# Side-chain edits to a minibinder against GrpE

The binder covers a patch of strands and loops on bacterial GrpE, where nonpolar side chains lie among polar ones.

Target sequence: MSGKKTNKEKPDNLHQQEPAGNGQEKSEIKVKGKESQPEPTFKVSEQEEIEYLGQEKEEKDSVCAAPEAGEPSREELIQKLQAELESKNRELEQLKKAVEELKERFLRAAAELDNVRKRAERDKEEFFQYALSDLLRDILPIIDNFERALKSAQAETDGQTFREGVELIYRMLLNLIKKYGVRPIELHDNKFDPSLHQALASEESAEVSEPLVMEELQKGYLIHNRLLRPTMVKVIIPKKD

Starting design, a 70-residue minibinder: SGEELLYIDPAAKNILEIARENPNPPEGIRQLYLDNARKFLAEAKEFGPEPGRDPIEMAEEAIRILEAMQ

Predicted structure:
């Protein structure tokens, strides 16, 4: 093995730019504006057991001596309040822990979302460069065939053979742009259509009631149903005044 | 027409670009584009644009540019 080939043809660091996908850089607001977010209401209904229960149940254990009236006293009341305070403090600590966990999950999700957005932008740049390279690679055989045709013309005495060769190359070029979704704009019924046509010249006539295409000056093209370039036309405009 | 609605704003965008690139069009061509931009805007107004659709804004801007040329 000659072995040293590794080389240098590293994969491209393409700068690709996708066609603008709408609204993707802020995917957190997906459904957008239509909805205020009321959902947080139901899941918090555990409030039904938070306030009522904890405090007044567990007093039967060791306090049998106190007569019922319970003016037990200030000291017994203090002890009950201290137990309640401790219980609330434990609940507070659990809630603080839950809040911190939610905060950490939120920050991680936000960071992941930002990383996804940055990668999508990089992938768009890379995709654009990759697509451009594919197109240029597909053009190279057409260039090669033009060069072959030109060499044959120097040795060829038959103009028909040369014209046939050029026609073949022309068809290759049409097939190439068709492969990439390019198609010619067809003129329907001669009406002027500002979405497809660009008027470069005009004439006035009293015989028309709406603008009409009189002549196609340069063929226009679409790519994937988007205007690549308009058909350049000369129009006839209704005469006024 | 309905075909224009199948493309992403091709009429309004095209008219706006032409108006920006050609500051002194022949009067017949200027009026042609002005009439078409006004027709598009009237049709969009009748059918109610979606919030956030740029074609209404493009048509309005194209009309402002074309009117200011006189």
């Amino acid at each position: 093995m000659s072995g040293k080939k590794t080389n240098k043809e590293k994969p491209d660091n393409l700068h690709q730019q996708e066609p603008a996908g709408n609204g993707q850089e802020k995917s957190e607001i997906k459904v957008k504006g239509k909805e205020s977010q009321p959902e947080p209401t139901f899941k918090v209904s555990e409030q039904e057991e938070i306030e009522y229960l904890g405090q007044e149940k567990e007093e039967k254990d060791s306090v049998c001596a106190a007569p019922e009236a319970g003016e037990p006293s200030r000291e017994e009341l203090i002890q009950k309040l201290q137990a309640e305070l401790e219980s609330k403090n434990r609940e507070l600590e659990q809630l603080k822990k839950a809040v911190e966990e939610l905060k950490e999950r939120f920050l991680r999700a936000a960071a992941e979302l930002d990383n996804v957005r940055k990668r999508a932008e990089r992938d768009k740049e890379e995709f654009f460069q990759y697509a451009l390279s594919d197109l240029l690679r597909d053009i190279l055989p057409i260039i090669d065939n033009f060069e072959r045709a030109l060499k044959s013309a120097q040795a060829e005495t038959d103009g028909q053979t040369f014209r046939e060769g050029v026609e073949l190359i022309y068809r290759m070029l049409l097939n190439l742009i068709k492969k990439y979704g390019v198609r010619p704009i067809e003129l329907h019924d001669n009406k002027f259509d500002p979405s497809l046509h660009q008027a470069l010249a005009s004439e006035e006539s009293a015989e028309v009631s709406e603008p009409l295409v009189m002549e196609e000056l340069q063929k226009g093209y679409l790519i994937h149903n988007r205007l690549l370039r308009p058909t350049m036309v000369k129009v006839i405009i209704p005469k006024k005044d | 027409s309905g075909e224009e609605l199948l493309y992403i704003d091709p009429a309004a965008k095209n008219i706006l670009e032409i108006a920006r690139e050609n500051p002194n069009p022949p009067e017949g061509i200027r009026q042609l584009y002005l009439d078409n931009a006004r027709k598009f805007l009237a049709e969009a107004k009748e059918f109610g644009p979606e919030p956030g659709r740029d074609p209404i804004e493009m048509a309005e801007e194209a009309i402002r540019i074309l009117e200011a040329m006189q």

In the binder's first helix, A11, I15 and I18 rest against target S195, P194 and Q198, respectively, and N14 hydrogen-bonds to the target backbone. In the second helix, I29, L32, Y33 and N36 cover a surface that includes target F192, P194, A199 to A201 and P211.

Each trial edits the current lead, the best binder so far. All structures, gains, losses and neutral effects are computed estimates rather than measurements.

## Trial 1

What does I29->F do to the strength of the complex? It is predicted to weaken it greatly.

In the second helix, I29 lies against target A199, L200 and A201. With phenylalanine, no reliable binding pose emerges. The ring is probably too bulky for a spot that accommodates a branched aliphatic side chain, and the lead keeps I29.

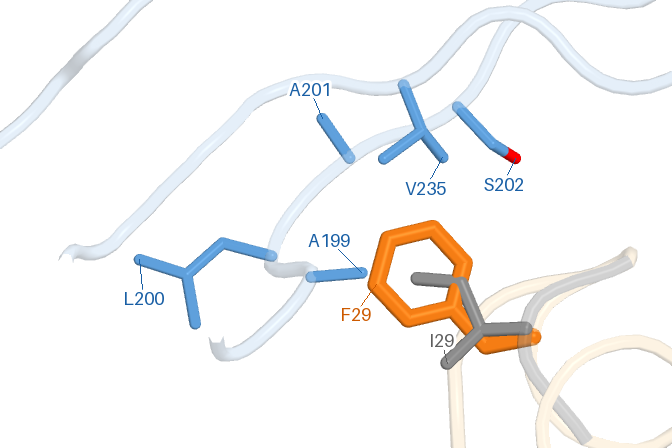
I29->F laid onto the earlier pose, with the old side chain gray, the new one orange and target A199, L200, A201, S202 and V235 blue. Each close-up shows one of several predicted models, with close polar atoms joined by dashes; the text counts only contacts that most of the models share.

## Trial 2

How does Y7->P alter the way the binder recognises the target? Predicted recognition is essentially unchanged.

Neither residue makes a lasting target contact from this early position in the first helix, so there is apparently little to lose in this lead. Y7 stays.

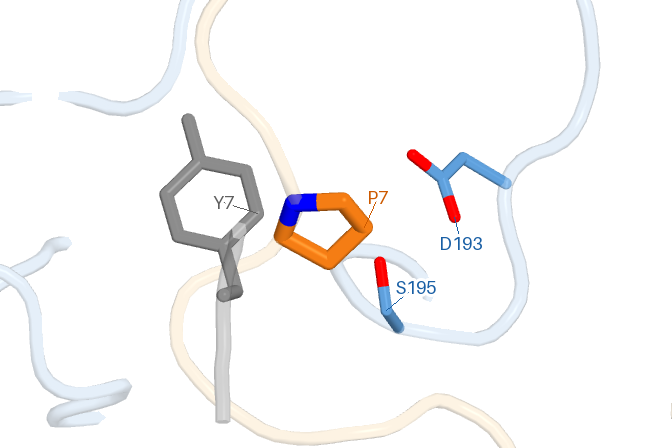
Y7->P near target D193 and S195, with the old binder laid onto the new pose.

## Trial 3

Is G28->M deleterious to binding of the target? No, it is predicted to be neutral.

G28, in the second helix, only grazes target I237. Methionine meets target P211 and P238, but the binder sits differently, which may offset the added nonpolar contact. The edit is not kept.

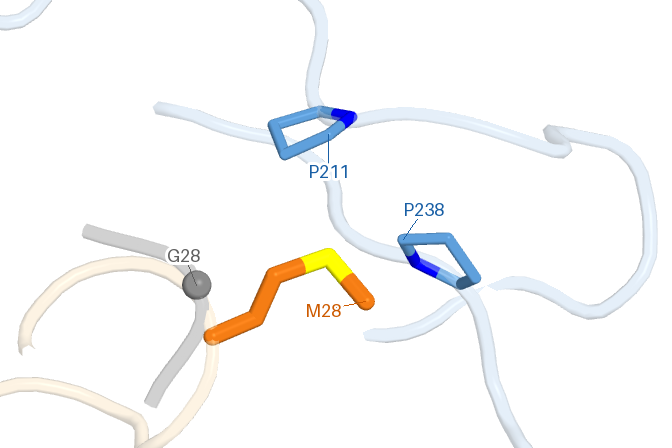
G28->M with target P211 and P238, the old binder laid onto the new pose.

## Trial 4

What does I8->D do to the strength of the complex? It sharply weakens the modelled complex.

I8 has no consistent target partner, so contacts do not explain why the variant lacks a dependable pose. Aspartate may destabilise the first helix or its packing within the binder. I8 remains.

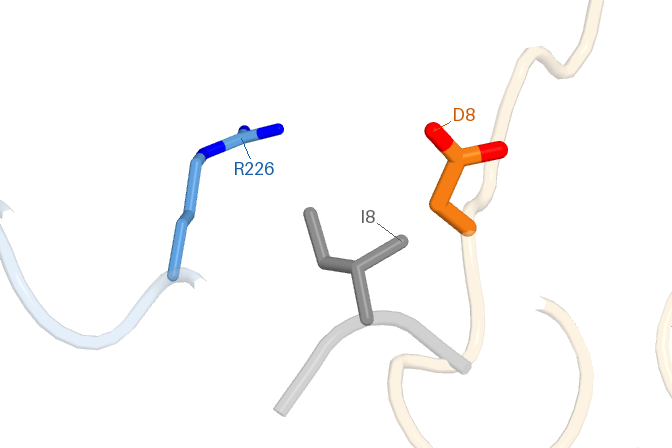
I8->D laid onto the earlier pose, near target R226.

## Trial 5

How does I15->F alter recognition of the target? Predicted recognition worsens.

I15 presses on the ring of target P194 from the first helix, whereas the variant finds no convincing placement. Both side chains are hydrophobic, which suggests that size and shape matter here. The lead retains I15.

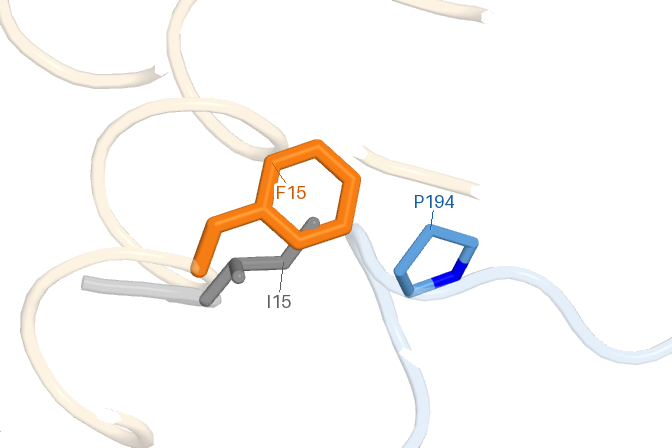
I15->F laid onto the earlier pose, beside target P194.

## Trial 6

Is N14->M deleterious to binding? Yes, it is predicted to be severely deleterious.

The amide of N14, in the first helix, hydrogen-bonds to the backbone of target P194. Methionine's side chain cannot supply that bond, a likely reason the variant has no well-defined pose. N14 stays.

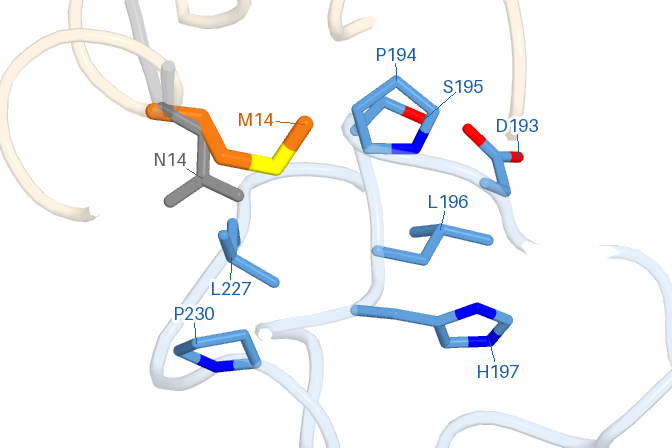
N14->M laid onto the earlier pose, among target D193 to H197, L227 and P230.

## Trial 7

What does E17->R do to the strength of the complex? It is predicted to strengthen it.

E17, in the first helix, makes no regular contact with the target. The longer arginine brushes target Q198 and P230, and binder A11 gains contact with target P194. Arginine's own contacts are light, so the benefit may be indirect. This variant becomes the current lead.

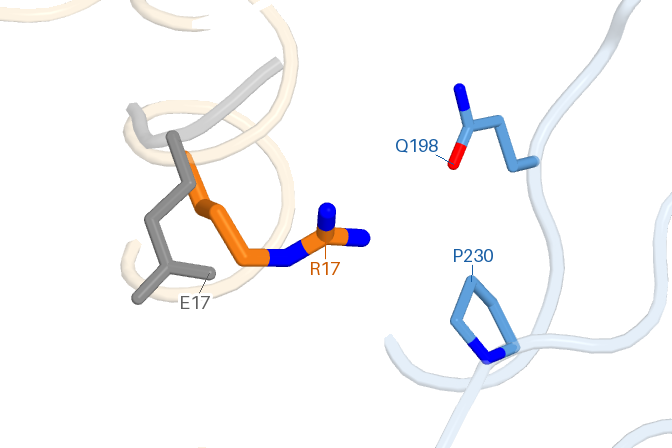
E17->R with target Q198 and P230.

## Trial 8

How does L5->F alter recognition of the target? Computed recognition stays about the same.

L5, early in the first helix, skims target R183. Phenylalanine loses that touch, while binder N14 gains contact with target L227. The position appears peripheral, and the edit is left behind.

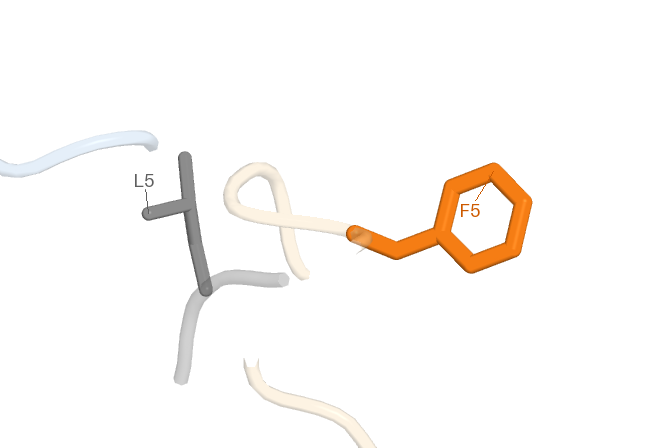
L5->F with the old binder laid onto the new pose and no target residue close enough to draw.

## Trial 9

Is N36->Y deleterious to binding? No; it is predicted to be advantageous.

From the second helix, N36 reaches only target P194, whereas tyrosine spans F192, P194 and P211. An aromatic ring plausibly suits this cluster of nonpolar rings.

The pose also shifts: binder Y7 now hydrogen-bonds to target D193 and leans on S195, and binder N14 meets target L227. These contacts may share in the gain. Y36 joins R17 in the current lead.

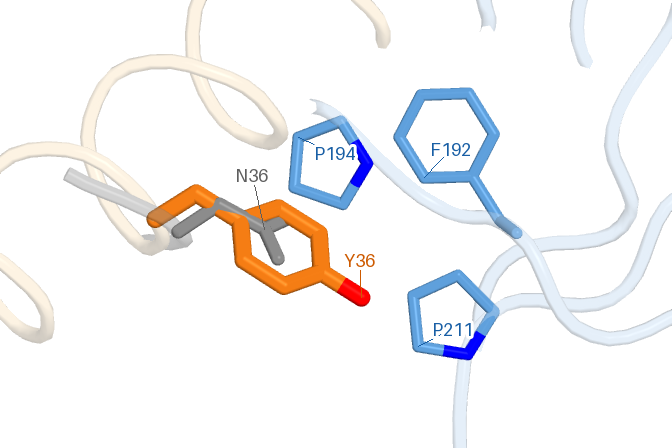
N36->Y with target F192, P194 and P211.

## Trial 10

What does P10->K do to the strength of the complex? It strengthens the modelled complex.

P10 lightly touches target S195, and lysine adds only a glancing contact with target N225, hardly enough to explain the result. Replacing proline may steady the first helix by restoring a backbone hydrogen-bond donor. K10 is carried forward.

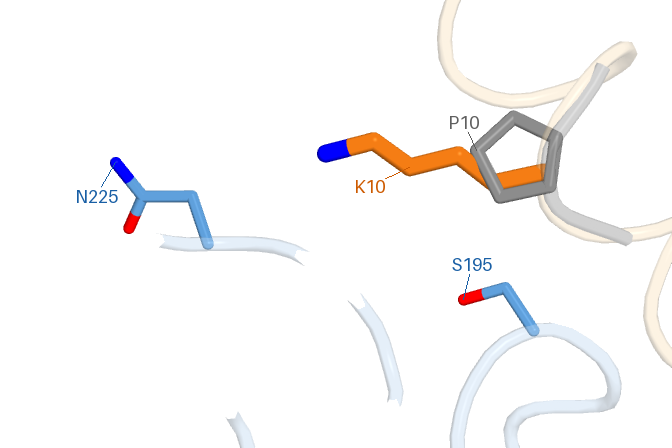
P10->K with target S195 and N225.

## Trial 11

How does Y7->E alter recognition of the target? Recognition is predicted to worsen.

In the current lead, Y7 hydrogen-bonds to target D193 and lies against both D193 and S195. Glutamate merely grazes S195, and its charge may repel D193. Unlike in trial 2, the tyrosine now has contacts to lose. It stays.

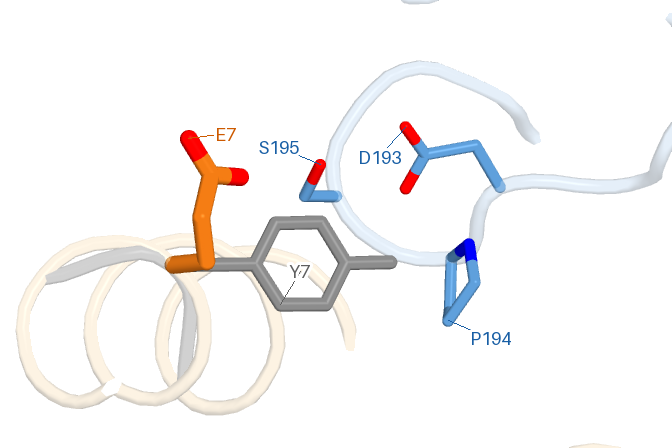
Y7->E with target D193, P194 and S195.

## Trial 12

Is L32->Y deleterious to binding? Yes, the predicted harm is large.

L32, in the second helix, nestles among target F192, P211 and I237. Tyrosine leaves the binder without a reliable pose, probably because its long ring and polar hydroxyl fit this nonpolar site poorly. The lead keeps L32.

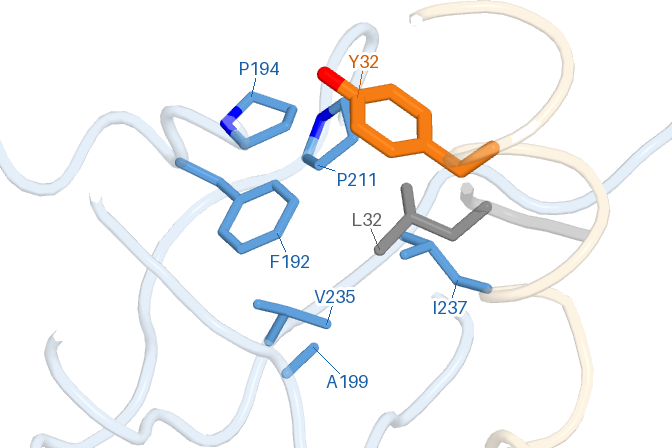
L32->Y among target F192, P194, A199, P211, V235 and I237.

## Trial 13

What does A11->W do to the strength of the complex? The computed complex becomes much weaker.

A11 tucks against target P194 and S195, while tryptophan only skims S195. The pose shifts, and binder Y7 loses its hydrogen bond to target D193 and its packing against D193 and S195. The large ring seems to wedge the first helix away from this loop. A11 remains.

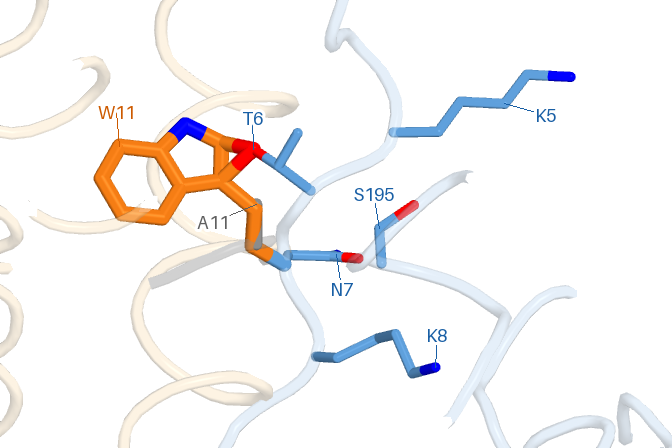
A11->W with target K5, T6, N7, K8 and S195, the old binder laid onto the new pose.

## Trial 14

How does R17->E alter recognition of the target? Predicted recognition is about the same.

By now R17 hydrogen-bonds to target Q198 and rests on P230. Glutamate gives up those contacts, while binder Y33 gains packing against target A199. Undoing trial 7 thus has no clear cost, suggesting that arginine's value depends on the rest of the design. The lead retains R17.

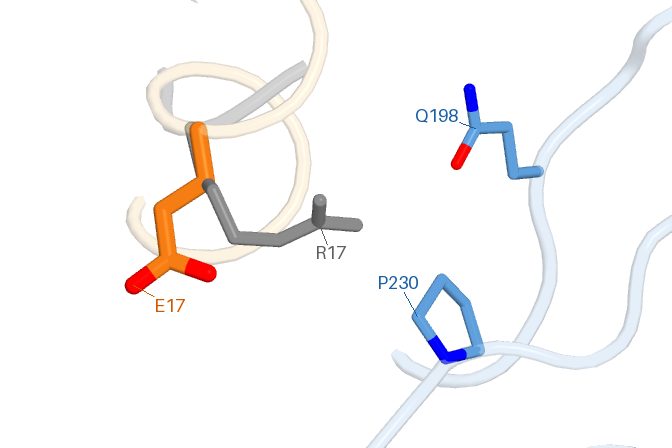
R17->E with target Q198 and P230.

## Trial 15

Is I18->L deleterious to binding? Yes, it is predicted to be deleterious.

Both isomers lie against target Q198 from the first helix, so the contacts leave the loss unexplained. Isoleucine's branching may give a closer fit. I18 stays.

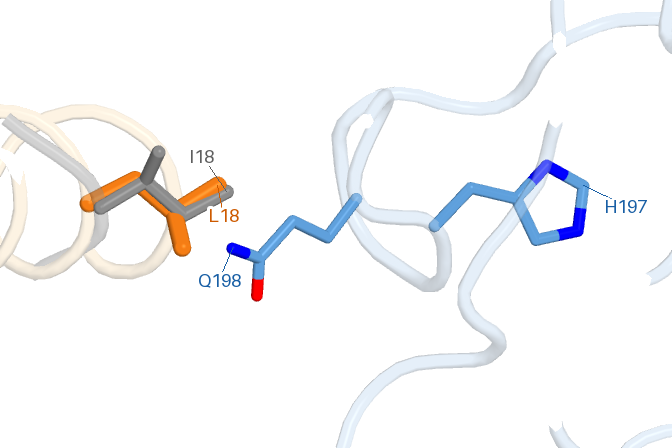
I18->L with target H197 and Q198.

## Trial 16

What does Y7->S do to the strength of the complex? It is predicted to weaken it.

Serine loses the hydrogen bond and packing with target D193 and keeps only a faint touch on S195. Binder R17 also loses its packing against target P230. Since uncharged serine suffers as well as glutamate, the likely common cause is the loss of tyrosine's ring and reach. Y7 is retained.

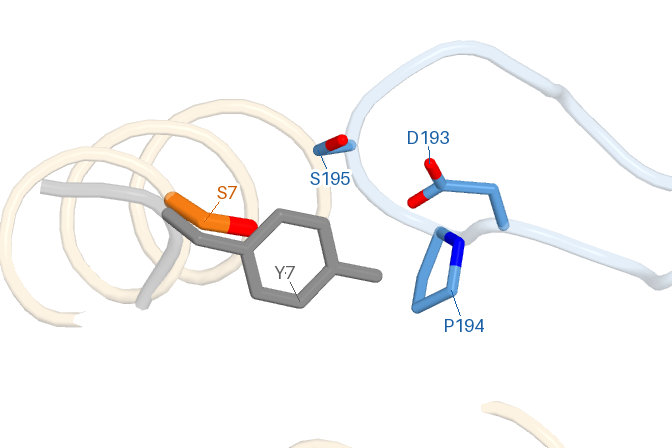
Y7->S with target D193, P194 and S195.

## What this target wants from a binder

The best design combines P10->K + E17->R + N36->Y. It ranks far above the start, and its interface is predicted with confidence.

Final sequence: SGEELLYIDKAAKNILRIARENPNPPEGIRQLYLDYARKFLAEAKEFGPEPGRDPIEMAEEAIRILEAMQ

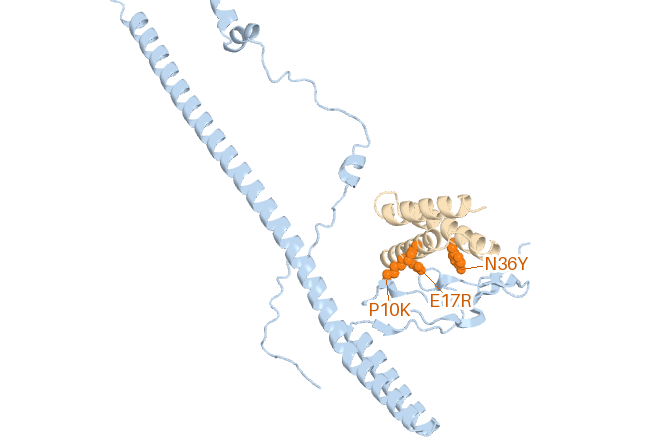
The final complex, with the target pale blue, the binder pale orange and the changed side chains K10, R17 and Y36 as orange spheres.

On the binder's second helix, the predictions favor closely fitted nonpolar surfaces: aliphatic I29 against target A199 to A201, aliphatic L32 among target F192, P211 and I237, and aromatic Y36 across target F192, P194 and P211. Binder Y33 meets target F192 and hydrogen-bonds to the A199 backbone, and binder F40 rests on target P194, though neither position is varied.

On the first helix, they favor a small A11 and branched I15 against target P194, I18 against target Q198, an N14 amide for the target backbone, and Y7 where the pose lets it reach target D193. Lysine is preferred to proline at position 10, while arginine at 17 helps in one setting and is dispensable in another.

The predictions argue against bulky aromatics at binder positions 11, 15, 29 and 32, aspartate at 8, leucine at 18, and replacing N14 or an engaged Y7 with residues that cannot keep their hydrogen bonds.